# Substitutions in a nanobody against a Leptolyngbyaceae carrier domain-containing protein

The target is a carrier domain-containing protein from Leptolyngbyaceae: MWRELNNVVLNVRTYADLSPDLSVRRRIHQDWRLRPARNSEDWYRSFWQPLAISQDLSAFIYQQMESYSGLPFAKVTPRDRLTEDLQLPLVCWFDWECNLCDDFRDRFGIEISDRLDVGMLHTVRDLVIFLNQQLLSVNC

The starting nanobody, numbered sequentially along its chain: QVQLQESGGGLVQAGGSLRLSCAVSGITVSTSFVYWYRQAPGKQRELVAIITNGGTTLYADSAKGRFTISRDNTKNTVYLQMDNLKPEDTAVYYCNAKIGLKYYWGQGTQVTVSS

The predicted pose of the binder on its target:
């Protein structure tokens, strides 16, 4: 029944209503307890302003990625690897990439769902640069 | 058409081992993230293990040290080796493949661990 109707991926949510792994979130919080923390403005100034990335994009990523992952984004750096360090597949809500696309469209007016593949991105820096490229490609 | 078929489940005594297989057709398994999930009666489905397109593996805490996910690209198949099984590992195990925003699910295979 489910397979006949929903062999296509987009409707597996009712079959796979998956919560984040809270124990992994907790362990990462503990592991990062000594990392320096930066508020949204300091995060922008430290890591993204030198790359000419807008404060609006920096703030968006800071807020939304913390919301999806439950991780303290104040302690995340550009070199952190999305899978190996942040463990996003374990700590994020199942459909967080879809939510990222929707939130990005709502904030910036740009549809990216046909182009976003987090599996092709390695680090936080790669994600930020990818999203910035989407903004630049339409602002001629 | 993308299809995922789990096999290798069954009844096993505590402390025993099973190897689950997820045979994939319609997509190339080495370009996907492949996940093993499990769902015990009355509980939410939970993630057990992940193998990325690059071959990096991640494990839930409940599986670490006991379970090993692996991939055979020539057979387009992903495996879950489950060792030192416990009664709390009893569940239906599902594989899932993800490319971009698309997810494909198998039908599941039952694993029952008796004490």
């Amino acid at each position: 029944m489910w397979r006949e109707l929903n062999n296509v991926v987009l409707n597996v949510r009712t079959y796979a209503d998956l919560s984040p792994d809270l124990s992994v979130r907790r362990r990462i919080h503990q592991d990062w307890r000594l990392r320096p923390a930066r508020n949204s403005e300091d995060w922008y100034r430290s890591f993204w302003q030198p790359l000419a990335i807008s404060q609006d994009l920096s703030a968006f990523i800071y807020q939304q990625m913390e919301s999806y992952s439950g991780l303290p984004f104040a302690k995340v750096t550009p070199r952190d690897r999305l899978t190996e360090d942040l463990q996003l597949p374990l700590v994020c809500w199942f459909d967080w990439e879809c939510n990222l696309c929707d939130d990005f469209r709502d904030r910036f007016g740009i549809e990216i769902s046909d182009r976003l593949d987090v599996g092709m991105l390695h680090t936080v820096r790669d994600l930020v640069i990818f999203l910035n490229q989407q903004l630049l490609s339409v602002n001629c | 058409q993308v299809q995922l078929q789990e096999s290798g489940g069954g009844l096993v005594q505590a402390g025993g081992s099973l190897r689950l297989s997820c045979a994939v057709s319609g997509i190339t398994v080495s370009t996907s993230f492949v996940y093993w999930y499990r769902q015990a009666p009355g509980k939410q489905r939970e993630l057990v293990a992940i193998i990325t397109n690059g071959g990096t593996t991640l494990y839930a805490d409940s599986a670490k040290g006991r379970f090993t996910i692996s991939r055979d690209n020539t057979k387009n198949t992903v495996y879950l080796q489950m060792d030192n099984l416990k009664p709390e590992d009893t569940a239906v195990y599902y594989c899932n493949a993800k490319i971009g925003l698309k997810y494909y699910w198998g039908q599941g295979t039952q694993v029952t661990v008796s004490s």

All structures and binding outcomes here are computed predictions, not assay measurements.

## F33L and Y104I

Do F33L and Y104I together favour binding or disfavour it? They are predicted to disfavour it strongly, so the starting design remains the parent. In CDR1, Leu33 lies against target Gly119 as Phe33 does, while in CDR3, Ile104 loses Tyr104's faint contact with target Asn7. The pose shifts, and binder Asp61 loses its hydrogen bond to target Ser23. Neither substitution can be blamed alone.

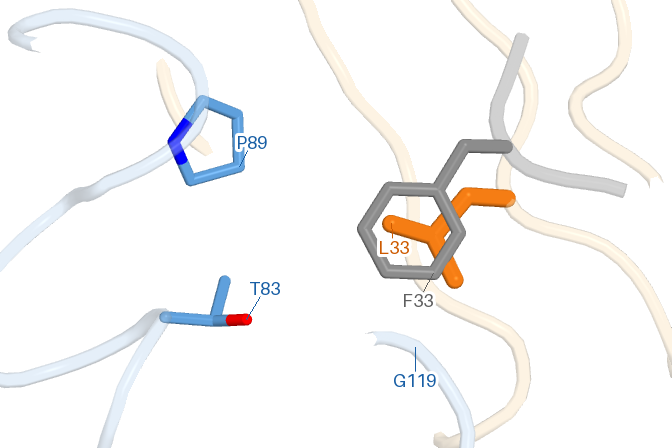
F33L near target Thr83, Pro89 and Gly119, with the old side chain gray, the new one orange and target residues blue. Here and below, any dashes link polar atoms that lie close in one sampled model; the text goes by what most predictions agree on, which may be fewer bonds.

## K98Y and Y103M

How would you characterise the impact of K98Y and Y103M on the bound state? The modelled complex is greatly destabilised, with no reliable pose. In the parent's CDR3, Lys98 forms a salt bridge with target Glu97, and Tyr103 rests against target Phe94 and hydrogen-bonds to its backbone. Losing either could matter, and this step cannot separate them.

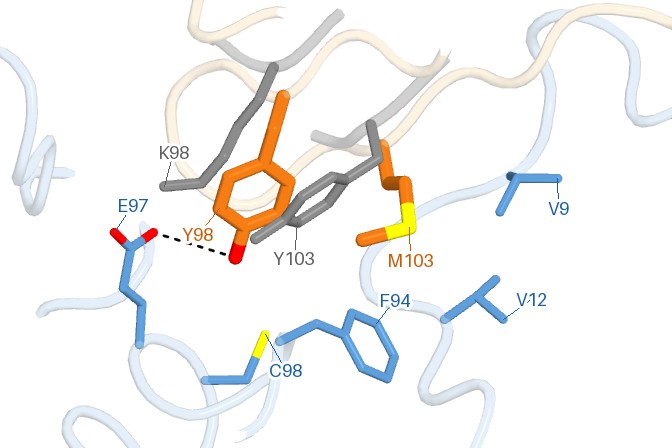
K98Y and Y103M near target Phe94, Glu97 and Cys98.

## L101F

Is L101F bad news for binding? Yes, predicted binding weakens. Leu101 in CDR3 nestles against target Glu97, Cys98 and Ser113. Phenylalanine keeps these contacts and also reaches target Cys101 and Leu116, but binder Trp105 loses touch with target Leu18. The larger ring may gain local contact at the expense of fit elsewhere.

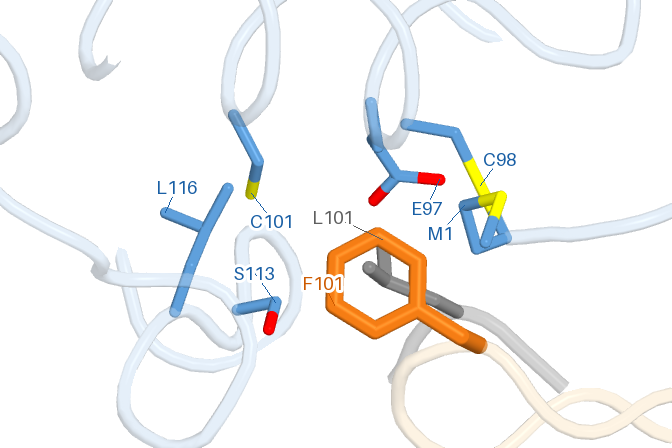
L101F among target Glu97, Cys98, Cys101, Ser113 and Leu116.

## K102R

Is K102R a neutral change as far as binding goes? Yes, it is predicted to be about neutral, and the parent stays. Lys102 in CDR3 has no lasting contact with the target, and arginine only grazes target Glu4. Exchanging positive side chains at the margin seems to matter little.

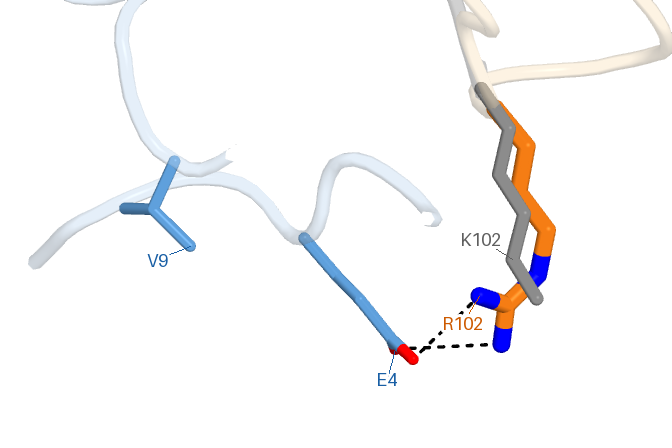
K102R near target Glu4 and Val9.

## L101N

How does L101N change binding to the target? It erodes predicted binding. Asparagine hydrogen-bonds to the backbone of target Ser113 but gives up leucine's packing against target Glu97, Cys98 and Ser113. One polar bond apparently cannot replace a well-fitted nonpolar side chain.

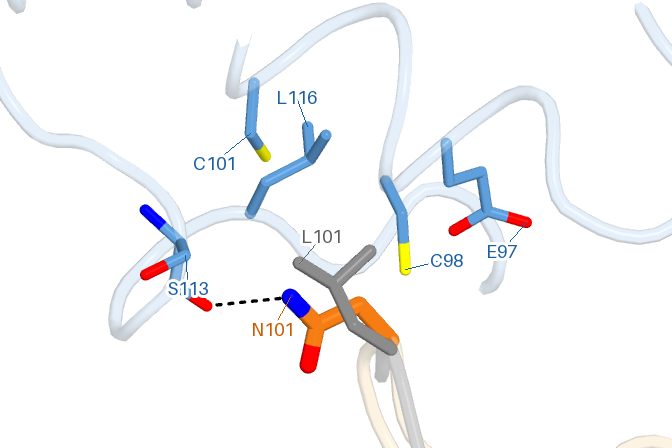
L101N near target Glu97, Cys98 and Ser113.

## K98E

Does K98E favour binding or disfavour it? The prediction is heavily against it, and no dependable pose emerges. The substitution replaces the positive partner of target Glu97 with a negative charge, probably turning attraction into repulsion. Both variants lacking Lys98 fare badly, which suggests that its salt bridge is an anchor.

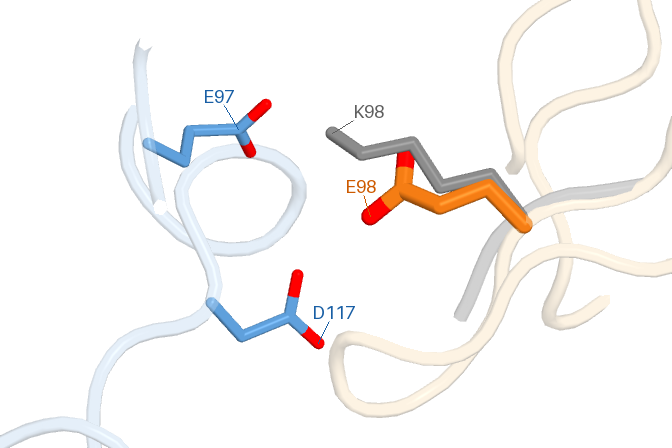
K98E, laid onto the parent's pose, near target Glu97 and Asp117.

## I50R and Y103F

What do I50R and Y103F do to the bound state? Its predicted stability is about the same, so the parent stays. The pose differs, however. In CDR2, Ile50's packing against target Pro89 and Leu90 gives way to a salt bridge from Arg50 to target Asp95. Binder Phe103 meets target Trp93, whereas Tyr103 engages target Phe94. The new contacts may simply offset the lost ones.

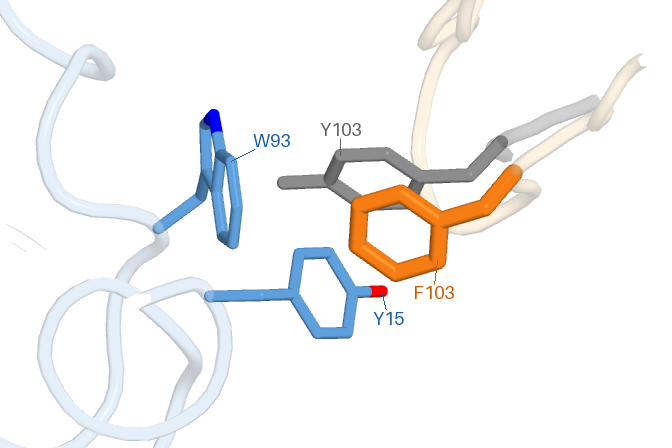
Y103F near target Tyr15 and Trp93, with the old binder laid onto the new pose.

## I50T

May I ask whether I50T is bad news for binding? It is predicted to be neither good nor bad, and is not kept. Threonine only brushes target Pro89, where isoleucine covers both Pro89 and Leu90. Isoleucine's full reach thus seems dispensable, at least when the replacement is also branched near the backbone.

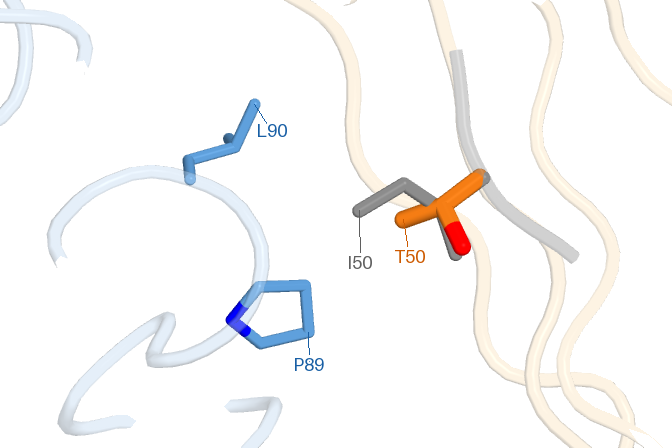
I50T beside target Pro89 and Leu90.

## Y104F

Is Y104F neutral for binding? Yes, the prediction hardly moves, and the parent is unchanged. Binder Tyr104 skims target Asn7, and phenylalanine skims target Tyr15 instead. With such marginal contact, the hydroxyl appears to contribute little.

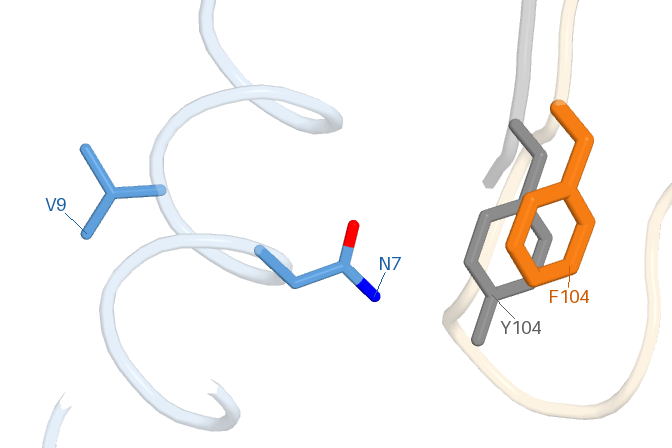
Y104F near target Asn7 and Val9.

## Y103H

How does Y103H change binding? It boosts predicted binding, and the variant becomes the parent. Histidine still lies against target Phe94, although tyrosine's hydrogen bond to that residue's backbone is gone. The smaller ring may sit more comfortably, but the contacts alone do not explain the gain.

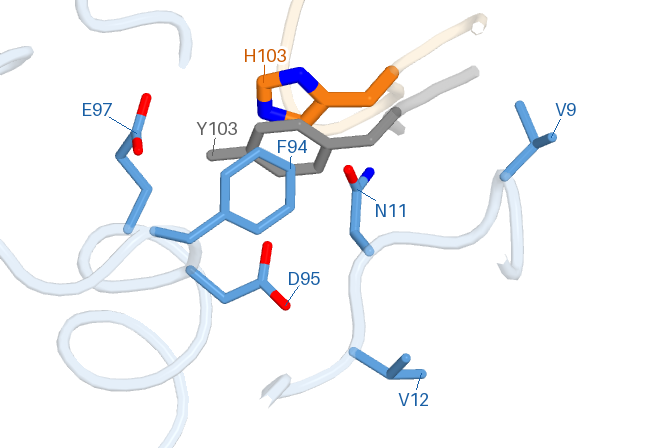
Y103H near target Val12, Phe94, Asp95 and Glu97.

## N53L

Does N53L favour binding or disfavour it? It disfavours it in the prediction. In the parent, Asn53 of CDR2 hydrogen-bonds to the backbone of target Gly119. Leucine's side chain cannot form that bond and makes only glancing contact with target Gly119 and Met120. This exposed backbone seems to suit a small polar partner.

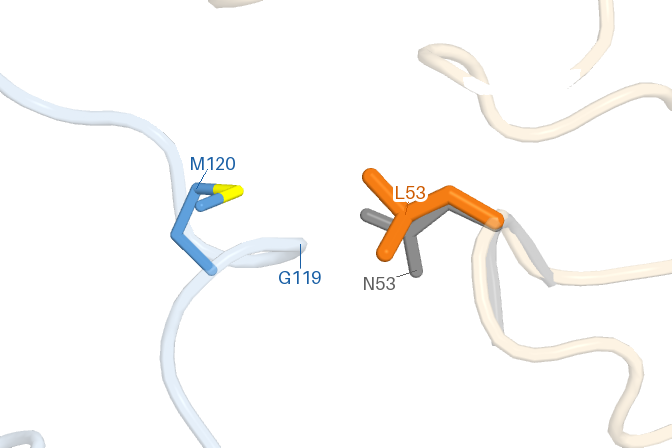
N53L beside target Gly119 and Met120.

## G100R

How would you describe the effect of G100R on the bound state? The modelled complex is stabilised, and Arg100 joins His103 in the parent. Gly100 in CDR3 has only fleeting contact with target Glu97, Leu116 and Asp117. Arginine reaches out to hydrogen-bond with the backbone of target Asp114 and lie against target Asp117. Its length, and perhaps its positive charge, suit this acidic loop.

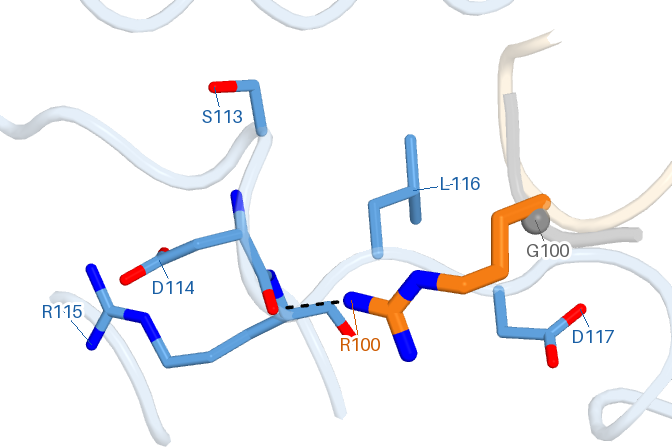
G100R beside the target loop from Ser113 to Asp117.

## I50V and T56V

Are I50V and T56V together bad news for binding? No, they are predicted to be good news, and both pass into the parent. In CDR2, Val50 keeps isoleucine's contact with target Pro89 but lets go of Leu90. Val56 sits against target Thr83 and Glu84 as threonine does, without the hydrogen bond to Glu84. Compact nonpolar side chains may fit this patch well, but the contacts give no clear reason, and neither substitution can take sole credit.

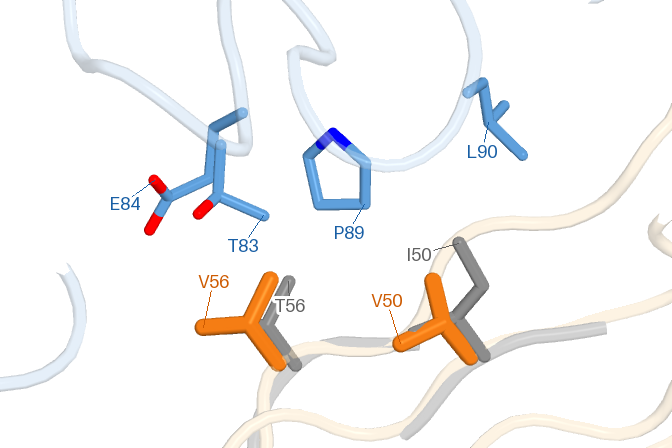
I50V and T56V near target Thr83, Glu84, Pro89 and Leu90.

## T52Y

Is T52Y a neutral change for binding? No, it is predicted to be highly detrimental. Thr52 in CDR2 scarcely reaches target Thr83. Tyrosine presses against target Thr83 and Gly119 and hydrogen-bonds to the backbone at Gly119 and Leu121. Yet binder Phe33 loses the contact it has with target Pro89 in the parent, so the bulky ring may be disturbing its neighbours.

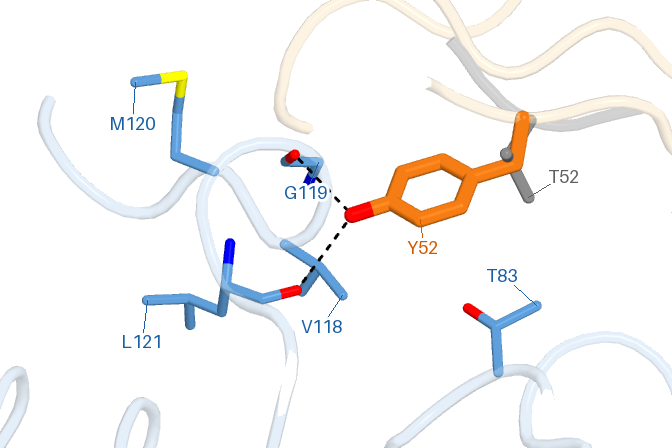
T52Y among target Thr83, Gly119, Met120 and Leu121.

## V50S

What does V50S do to binding? It sharply erodes predicted binding, leaving no trustworthy pose. Binder Val50 rests on target Pro89, and serine offers little nonpolar surface to take its place. Since threonine is tolerated in an earlier parent, the trouble is probably lost bulk more than the hydroxyl itself.

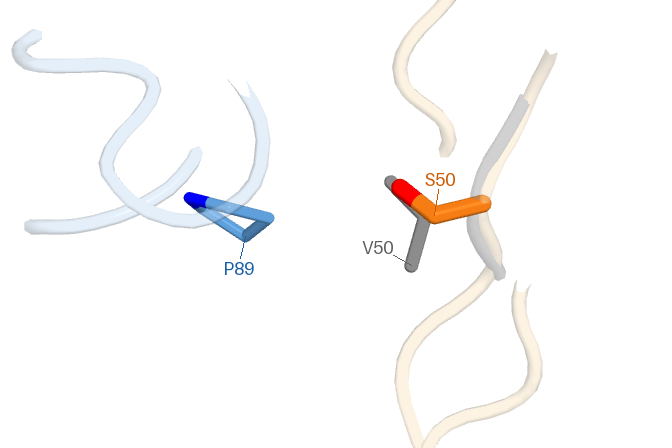
V50S, laid onto the parent's pose, beside target Pro89.

## L101R

Does L101R help binding or hinder it? It is expected to hinder it severely. Leu101 in this parent contacts target Glu97 and Ser113. Arginine keeps both, adds target Cys98 and Cys101, and hydrogen-bonds to the backbone of Ser113, so the contacts do not account for the loss. Taken with phenylalanine and asparagine, it suggests a site that prefers leucine's moderate size and nonpolar character.

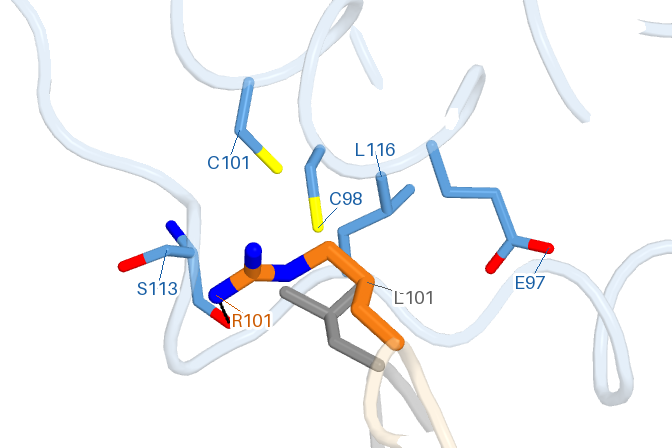
L101R among target Glu97, Cys98, Cys101, Ser113 and Leu116.

## N53H

How does N53H affect the bound state? It is predicted to destabilise it. Histidine preserves asparagine's packing and backbone hydrogen bond at target Gly119, but binder Phe33 and Val50 both lose contact with target Pro89. The bond alone is apparently not enough, and the larger ring may unsettle nearby packing.

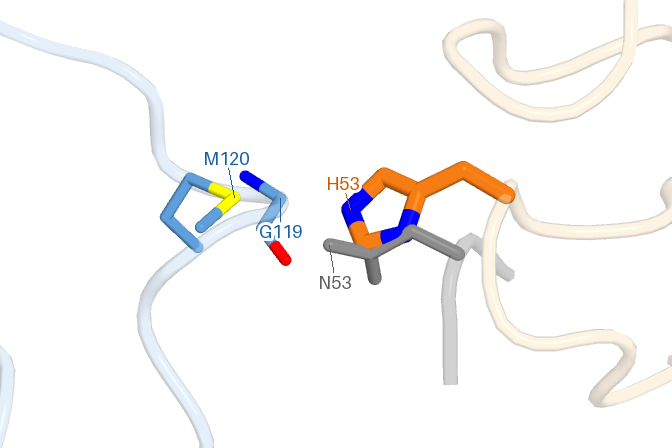
N53H beside target Gly119 and Met120.

## Y35R

Would Y35R be bad news for binding? Yes, predicted binding falls, and the parent stands. Tyr35 in CDR1 and its arginine replacement both make only slight contact with target Pro89, which leaves the drop unexplained. A charge may be unwelcome beside this nonpolar patch.

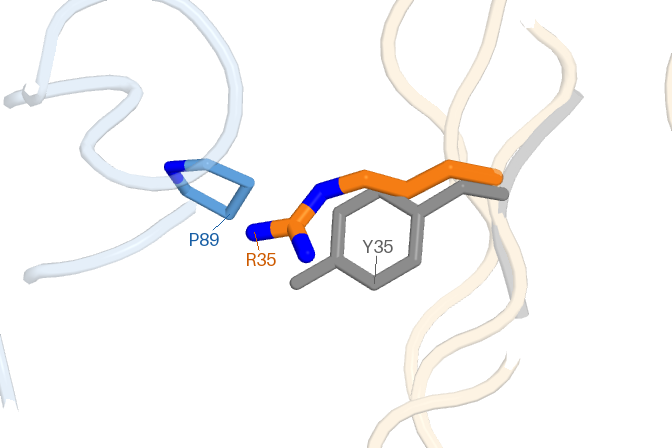
Y35R near target Pro89.

## The resulting design

The best design carries I50V, T56V, G100R and Y103H, and is predicted to bind far better than the start, with a confidently modelled interface: QVQLQESGGGLVQAGGSLRLSCAVSGITVSTSFVYWYRQAPGKQRELVAVITNGGVTLYADSAKGRFTISRDNTKNTVYLQMDNLKPEDTAVYYCNAKIRLKHYWGQGTQVTVSS

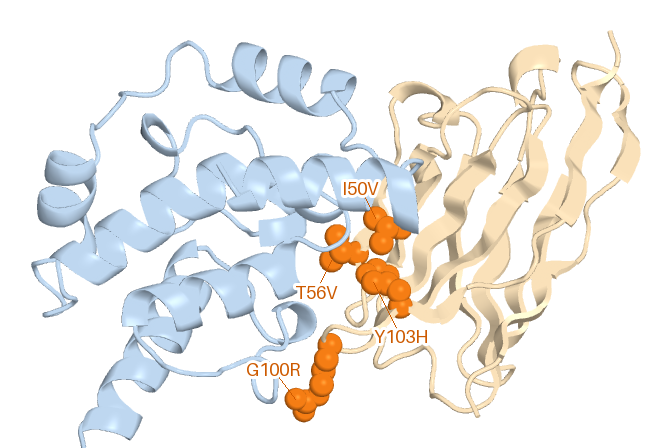
The whole final complex, with the target pale blue, the binder pale orange and side chains that differ from the start as orange spheres.

## What this target wants from a binder

In CDR3, the predictions favour positive side chains facing acidic residues: Lys98 at target Glu97, and Arg100 at target Asp114 and Asp117. They also favour leucine at binder position 101, and histidine over tyrosine at 103, against target Phe94.

Around target Thr83, Glu84, Pro89 and Leu90, they favour nonpolar packing from binder Phe33, Val50, Val56 and Leu58, with a small polar Asn53 bonding to the backbone of target Gly119.

The framework contributes too, though it goes untested. Binder Tyr37, Arg45 and Trp105 surround target Leu18, and binder Leu47 meets target Leu90. Binder Gln44 hydrogen-bonds to target Ala16 and Ser19, while binder Asp61 pairs with target Ser23 and Arg27.

Binder positions 102 and 104 tolerate conservative substitutions. The predictions argue against a negative charge at 98, serine at 50, arginine at 35, larger side chains at 52 and 53, and bulkier or polar ones at 101. Extra contacts are no guarantee of better predicted binding, especially when they cost the packing on target Pro89 or Leu18.